RimM is a bacterial ribosome maturation factor that helps assemble the small ribosomal subunit. The site considered here consists largely of β-strands and loops, with aromatic and aliphatic side chains set among charged, mostly acidic ones.

Target sequence: MKVPEDLVLVGYISGAYGLNGWVRVRPYSADADALLTAKTWWLDKPEFHDVEMMQSKIHTGDVVAKLMGVAGRDAAEALKGATVQIPRSHFPALSDNEFYWVDLIGLEVENLQGEHLGQVSDMMDNGAHPILRVAVPQAAETTDPKAAPQELLIPFVEQFVITVDRTAKKITVDWGLDY

The starting design was a 76-residue minibinder with three helices and a short C-terminal strand.

Starting sequence: QELSQAQRLRIQAAKNGGPGITPKMIDEIEKVEKEVEAEARARGLTEEDEEEIDDIFERKMRELFENYLGRRRISR

All structures and binding changes were computed rather than measured, and reflect how favorable each variant's predicted interface appeared. Each step mutated the current lead, initially the starting design. Residues belong to the binder unless assigned to the target.

## Step 1: Tyr68

In the Tyr68→His variant, predicted binding was weaker than in the current lead. Tyr68, in the third helix, had rested against target Trp101 and Val102. The variant could not be placed confidently, but a smaller, more polar ring may suit this hydrophobic patch less well. Tyrosine was retained.

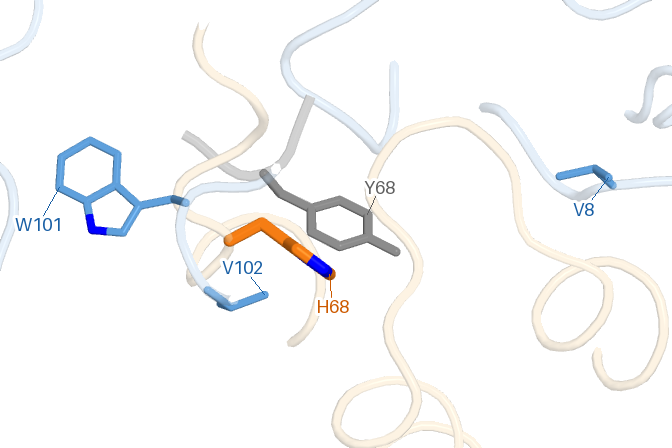
Tyr68→His, with the old side chain in gray, the new one in orange, and target Val8, Trp101 and Val102 in blue. Only one of the repeated predictions is pictured each time, with dashes for its possible hydrogen bonds; some don't hold up in repeat predictions, and the text doesn't count them.

## Step 2: Leu9, Ala13, Pro19 and Phe65

With Leu9→Phe, Ala13→Pro, Pro19→Glu and Phe65→Met, the modelled interaction lost much of its strength, and the set was discarded. Ala13, Pro19 and Phe65 had contacted target Leu9, Asp6 and Tyr28, respectively, while binder Leu9 grazed target Thr83. No reliable arrangement emerged. Proline may have disrupted the first helix, although no mutation could be blamed individually.

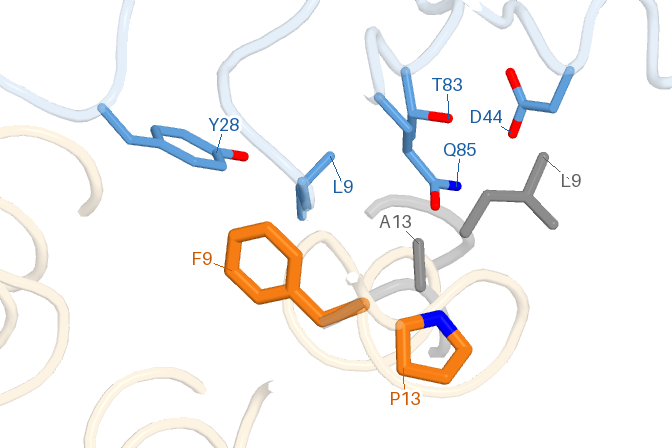
Leu9→Phe and Ala13→Pro, overlaid on the earlier design's pose, with target Leu9, Tyr28, Asp44, Thr83 and Gln85.

## Step 3: Ala13, Glu58, Arg73 and Ile74

The variant combining Ala13→Thr, Glu58→Asp, Arg73→Leu and Ile74→Leu was predicted to bind about equally well and was not adopted. Asp58 gained a hydrogen bond to target Tyr12 and a salt bridge to target Arg26, whereas Leu73 lost the bridge to target Glu98. Thr13 touched target Thr83 instead of target Leu9, and Leu74 preserved the backbone bond to target Asn97. Gains and losses may have cancelled.

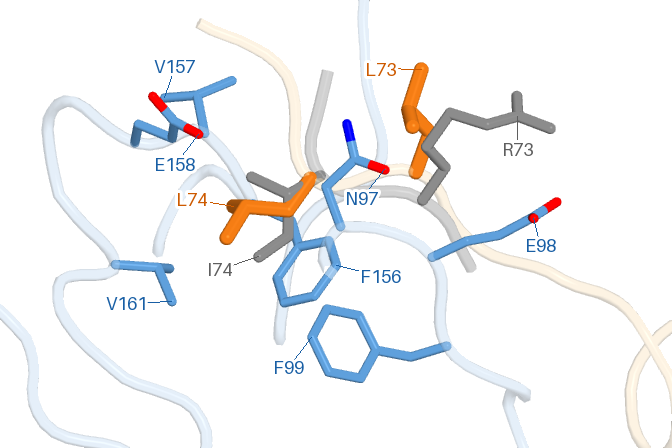
Ile74→Leu and Arg73→Leu near target Asn97, Glu98, Phe99 and Phe156.

## Step 4: Arg10, Phe57, Arg72 and Ser75

Together, Arg10→Trp, Phe57→Tyr, Arg72→Ile and Ser75→Thr produced looser predicted binding and were dropped. Arg10 had hydrogen-bonded to target Tyr12, and the strand residue Arg72 had lain against target Trp101, Leu104, Met123, Pro130 and Phe156. Ser75 had bonded through its backbone, and Phe57 had lacked a steady partner. Losing either arginine may have mattered, but the variant's placement was too uncertain to tell.

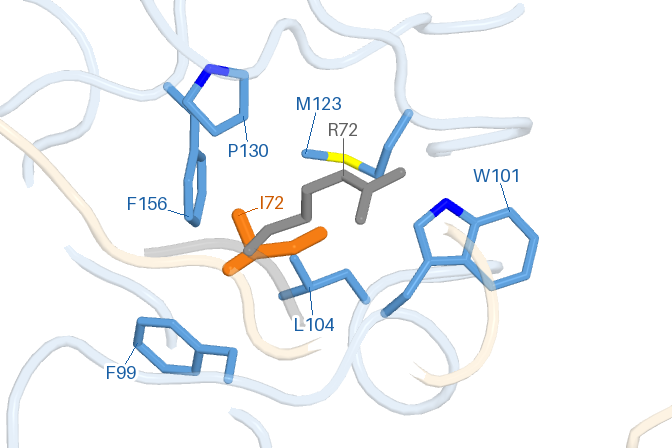
Arg72→Ile among target Phe99, Trp101, Leu104, Met123, Pro130 and Phe156.

## Step 5: Gly20

Gly20→Met destabilized the modelled complex, so glycine stayed. This loop residue had only brushed target Val102, and the variant had no dependable placement. The contacts did not explain the loss, though the loop may need glycine's flexibility or small size.

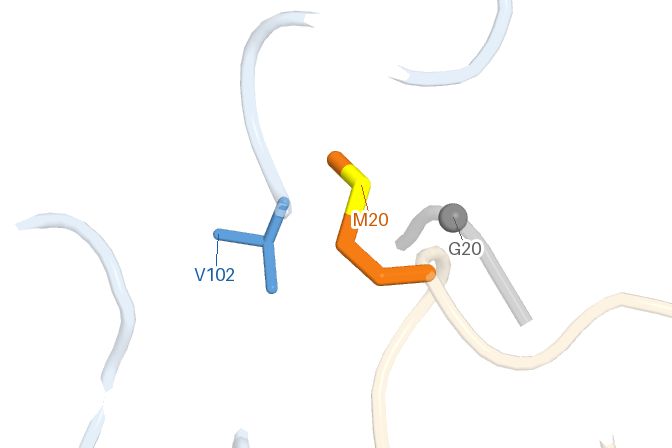
Gly20→Met beside target Val102.

## Step 6: Phe65

With Phe65→Ile in place, the binder was predicted to underperform the current lead, which was kept. Phe65, in the third helix, had leaned on target Tyr28. The new geometry was uncertain, but a shorter, branched side chain probably could not replace the contact between aromatic rings.

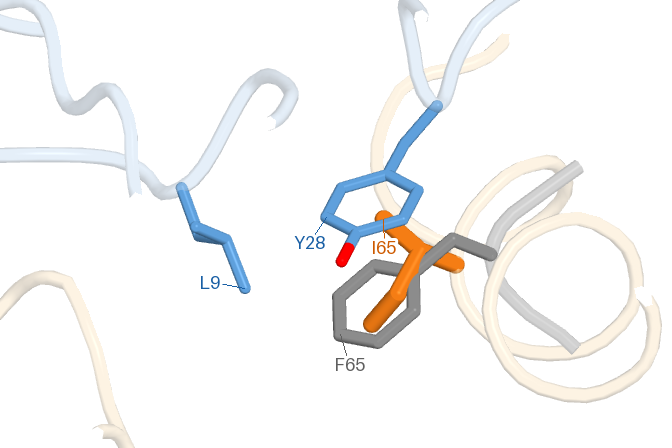
Phe65→Ile with target Leu9 and Tyr28.

## Step 7: Glu58

In the Glu58→Ser variant, predicted binding was far stronger, making it the current lead. Glu58, in the third helix, had touched target Tyr12 and Arg26 without forming a salt bridge; serine touched only the arginine. Elsewhere, Glu2 gained a salt bridge to target Lys45, while Arg8 and Asn16 reached target Asp44 and Val3. Removing the acid may have let the binder settle with its first helix better engaged.

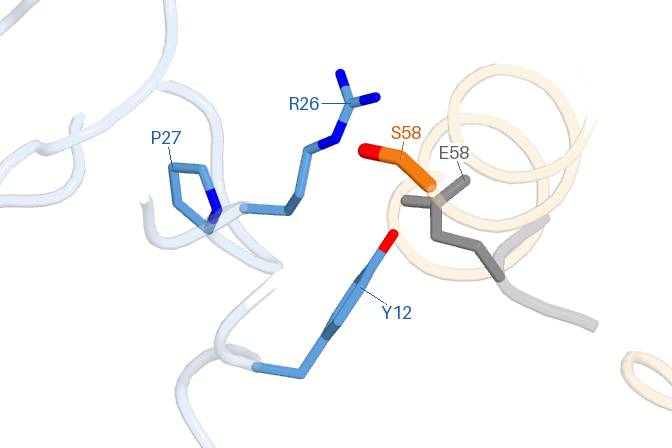
Glu58→Ser with target Tyr12, Arg26 and Pro27.

## Step 8: Glu2

The modelled interaction of the Glu2→Asp variant kept the strength of the current lead. Both acids formed a salt bridge from the N-terminal loop to target Lys45, suggesting that this contact tolerated a shorter side chain. Glutamate remained.

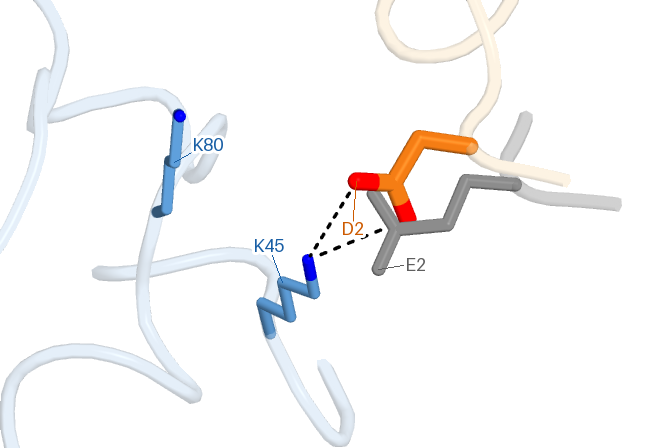
Glu2→Asp near target Lys45 and Lys80.

## Step 9: Ile74

The Ile74→Val variant was expected to bind about equally well and was set aside. Just beyond the strand, valine lost contact with target Phe99 but still met target Phe156, Val157, Glu158 and Val161. Those contacts and the preserved backbone bond to target Asn97 apparently sufficed.

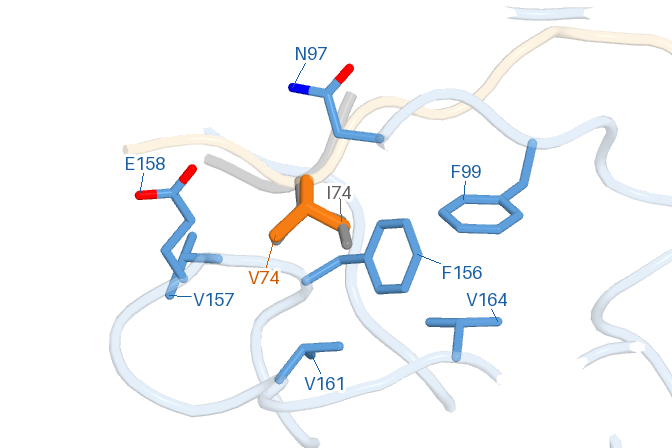
Ile74→Val among target Asn97, Phe99, Phe156, Val157, Glu158 and Val161.

## Step 10: Lys24

Lys24→Glu produced equivalent predicted binding and was not carried forward. This charge reversal in the second helix removed a salt bridge to target Asp122. Either the bridge contributed little, or new contacts from Tyr68 and Arg71 to target Val102 and Asp31 compensated.

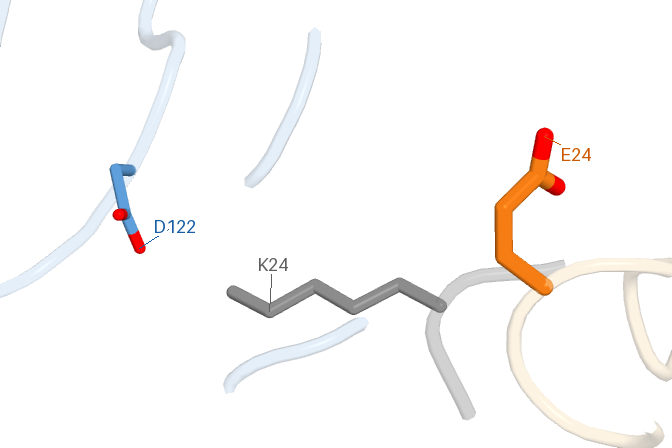
Lys24→Glu with target Asp122.

## Step 11: Met25

Met25→Lys greatly destabilized the computed complex and was rejected. Methionine, in the second helix, had only skimmed target Leu9, and lysine found no steady partner. Although other contacts formed, Glu2, Gln5 and Arg8 lost theirs with target Lys45, Tyr12 and Asp44. The added charge may have disturbed the packing that positioned the first helix.

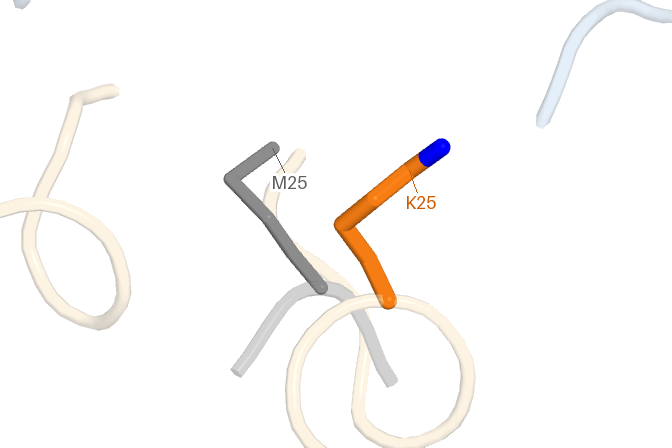
Met25→Lys, with the old binder overlaid on the new pose and no target residue close enough to draw.

## Step 12: Ser58

With Ser58→Asp in place, the binder fell far short of the current lead in the prediction, so serine stayed. Aspartate added a hydrogen bond to target Tyr12 and a salt bridge to target Arg26. However, Gln5, Gln12 and Glu51 lost contacts with target Tyr12, Gln85 and Arg24. Attractive local bonds seemingly came at the expense of the wider interface.

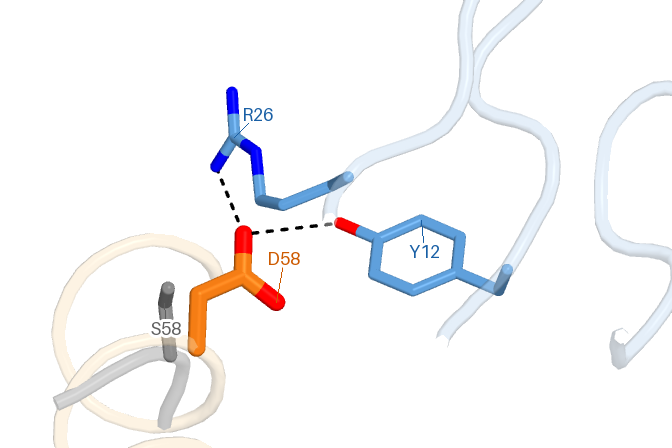
Ser58→Asp with target Tyr12 and Arg26, the old binder overlaid on the new pose.

## Step 13: Asn16, Val32, Asp55 and Arg73

In the variant carrying Asn16→Arg, Val32→Ile, Asp55→Asn and Arg73→Ser, predicted binding was stronger, and it became the current lead. The longer Arg16, in the first helix, reached target Phe48 as well as target Val3. Asn55 exchanged a salt bridge to target Arg26 for a hydrogen bond, and position 32 still made no steady contact. Ser73 largely released target Asn97 and Glu98, while neighboring Arg72 gained a salt bridge to target Asp125. The benefit could not be assigned to one mutation.

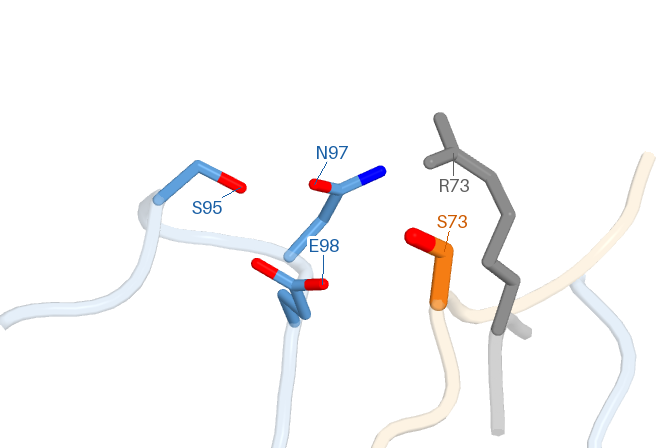
Arg73→Ser near target Ser95, Asn97 and Glu98.

## Step 14: Pro19

The Pro19→Leu variant retained the predicted binding strength of the current lead and was not adopted. Proline had lightly touched target Leu7 and Gln85, and leucine grazed only the former. This loop position seemed peripheral.

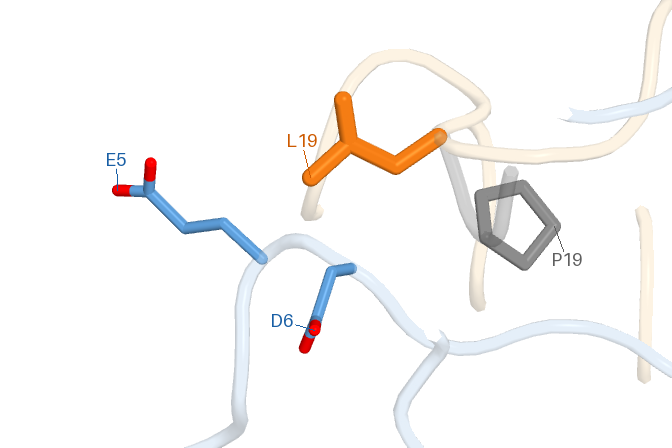
Pro19→Leu with target Glu5 and Asp6, the old binder overlaid on the new pose.

## Step 15: Phe65

The Phe65→Val variant was predicted to bind far worse and was discarded. Phenylalanine had spanned target Leu9 and Tyr28, whereas valine reached only the tyrosine. Asp54 also lost its bridge to target Arg26, and Arg62 its contacts with target Tyr28 and Gly61. Together with the isoleucine result, this suggested that the large ring helped seat the third helix.

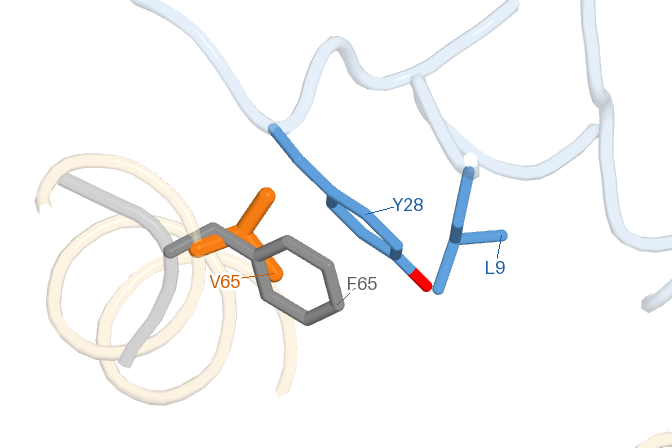
Phe65→Val with target Leu9 and Tyr28.

## Step 16: Arg8, Asp54, Phe57 and Arg72

Combining Arg8→Gln, Asp54→Glu, Phe57→Ile and Arg72→Leu produced far looser predicted binding, and the current lead stood. Positions 8, 54 and 72 lost salt bridges to target Asp44, Arg26 and Asp125, respectively, and Ile57 no longer rested on target Tyr12. Leu72 kept its backbone bond to target Phe99 and much of the packing. The lost charge pairs plausibly contributed, but their effects were not separated.

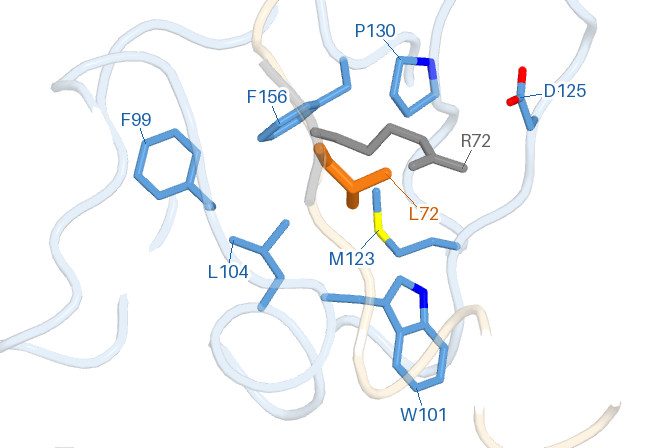
Arg72→Leu among target Phe99, Trp101, Met123, Asp125, Pro130 and Phe156.

## What the predictions favored

The best design came from step 13 and carried Asn16→Arg, Val32→Ile, Asp55→Asn, Glu58→Ser and Arg73→Ser. Its interface was modelled confidently, and its predicted binding far exceeded that of the starting design.

Final sequence: QELSQAQRLRIQAAKRGGPGITPKMIDEIEKIEKEVEAEARARGLTEEDEEEIDNIFSRKMRELFENYLGRRSISR

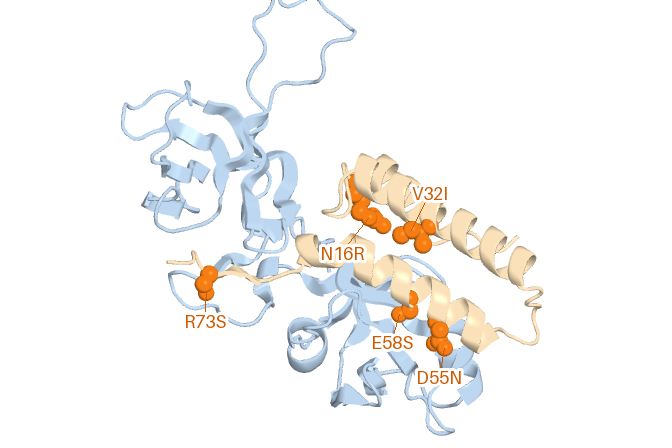
The final complex, with the target in pale blue, the binder in pale orange and the mutated side chains as orange spheres.

The predictions favored large aromatic side chains on the third helix: Phe65 against target Leu9 and Tyr28, and Tyr68 beside target Val102. At position 58, facing target Arg26, they preferred small, neutral serine to either acid, leaving Glu51 and Asp54 to supply the salt bridges.

On one flank, Glu2 and Arg8 complemented target Lys45 and Asp44, with either acid serving at position 2. On the other, Gly70, Arg72 and Ile74 formed backbone bonds with target Trp101, Phe99 and Asn97, while Arg71 and Arg72 paired with target acids, although neither arginine was tested alone. Position 74 accepted similar aliphatic residues, and the single mutations at 19 and 24 were tolerated.

The predictions argued against smaller aliphatic residues at 65, histidine at 68, an acid at 58, methionine at 20 and lysine at 25, even though the last two positions scarcely touched the target.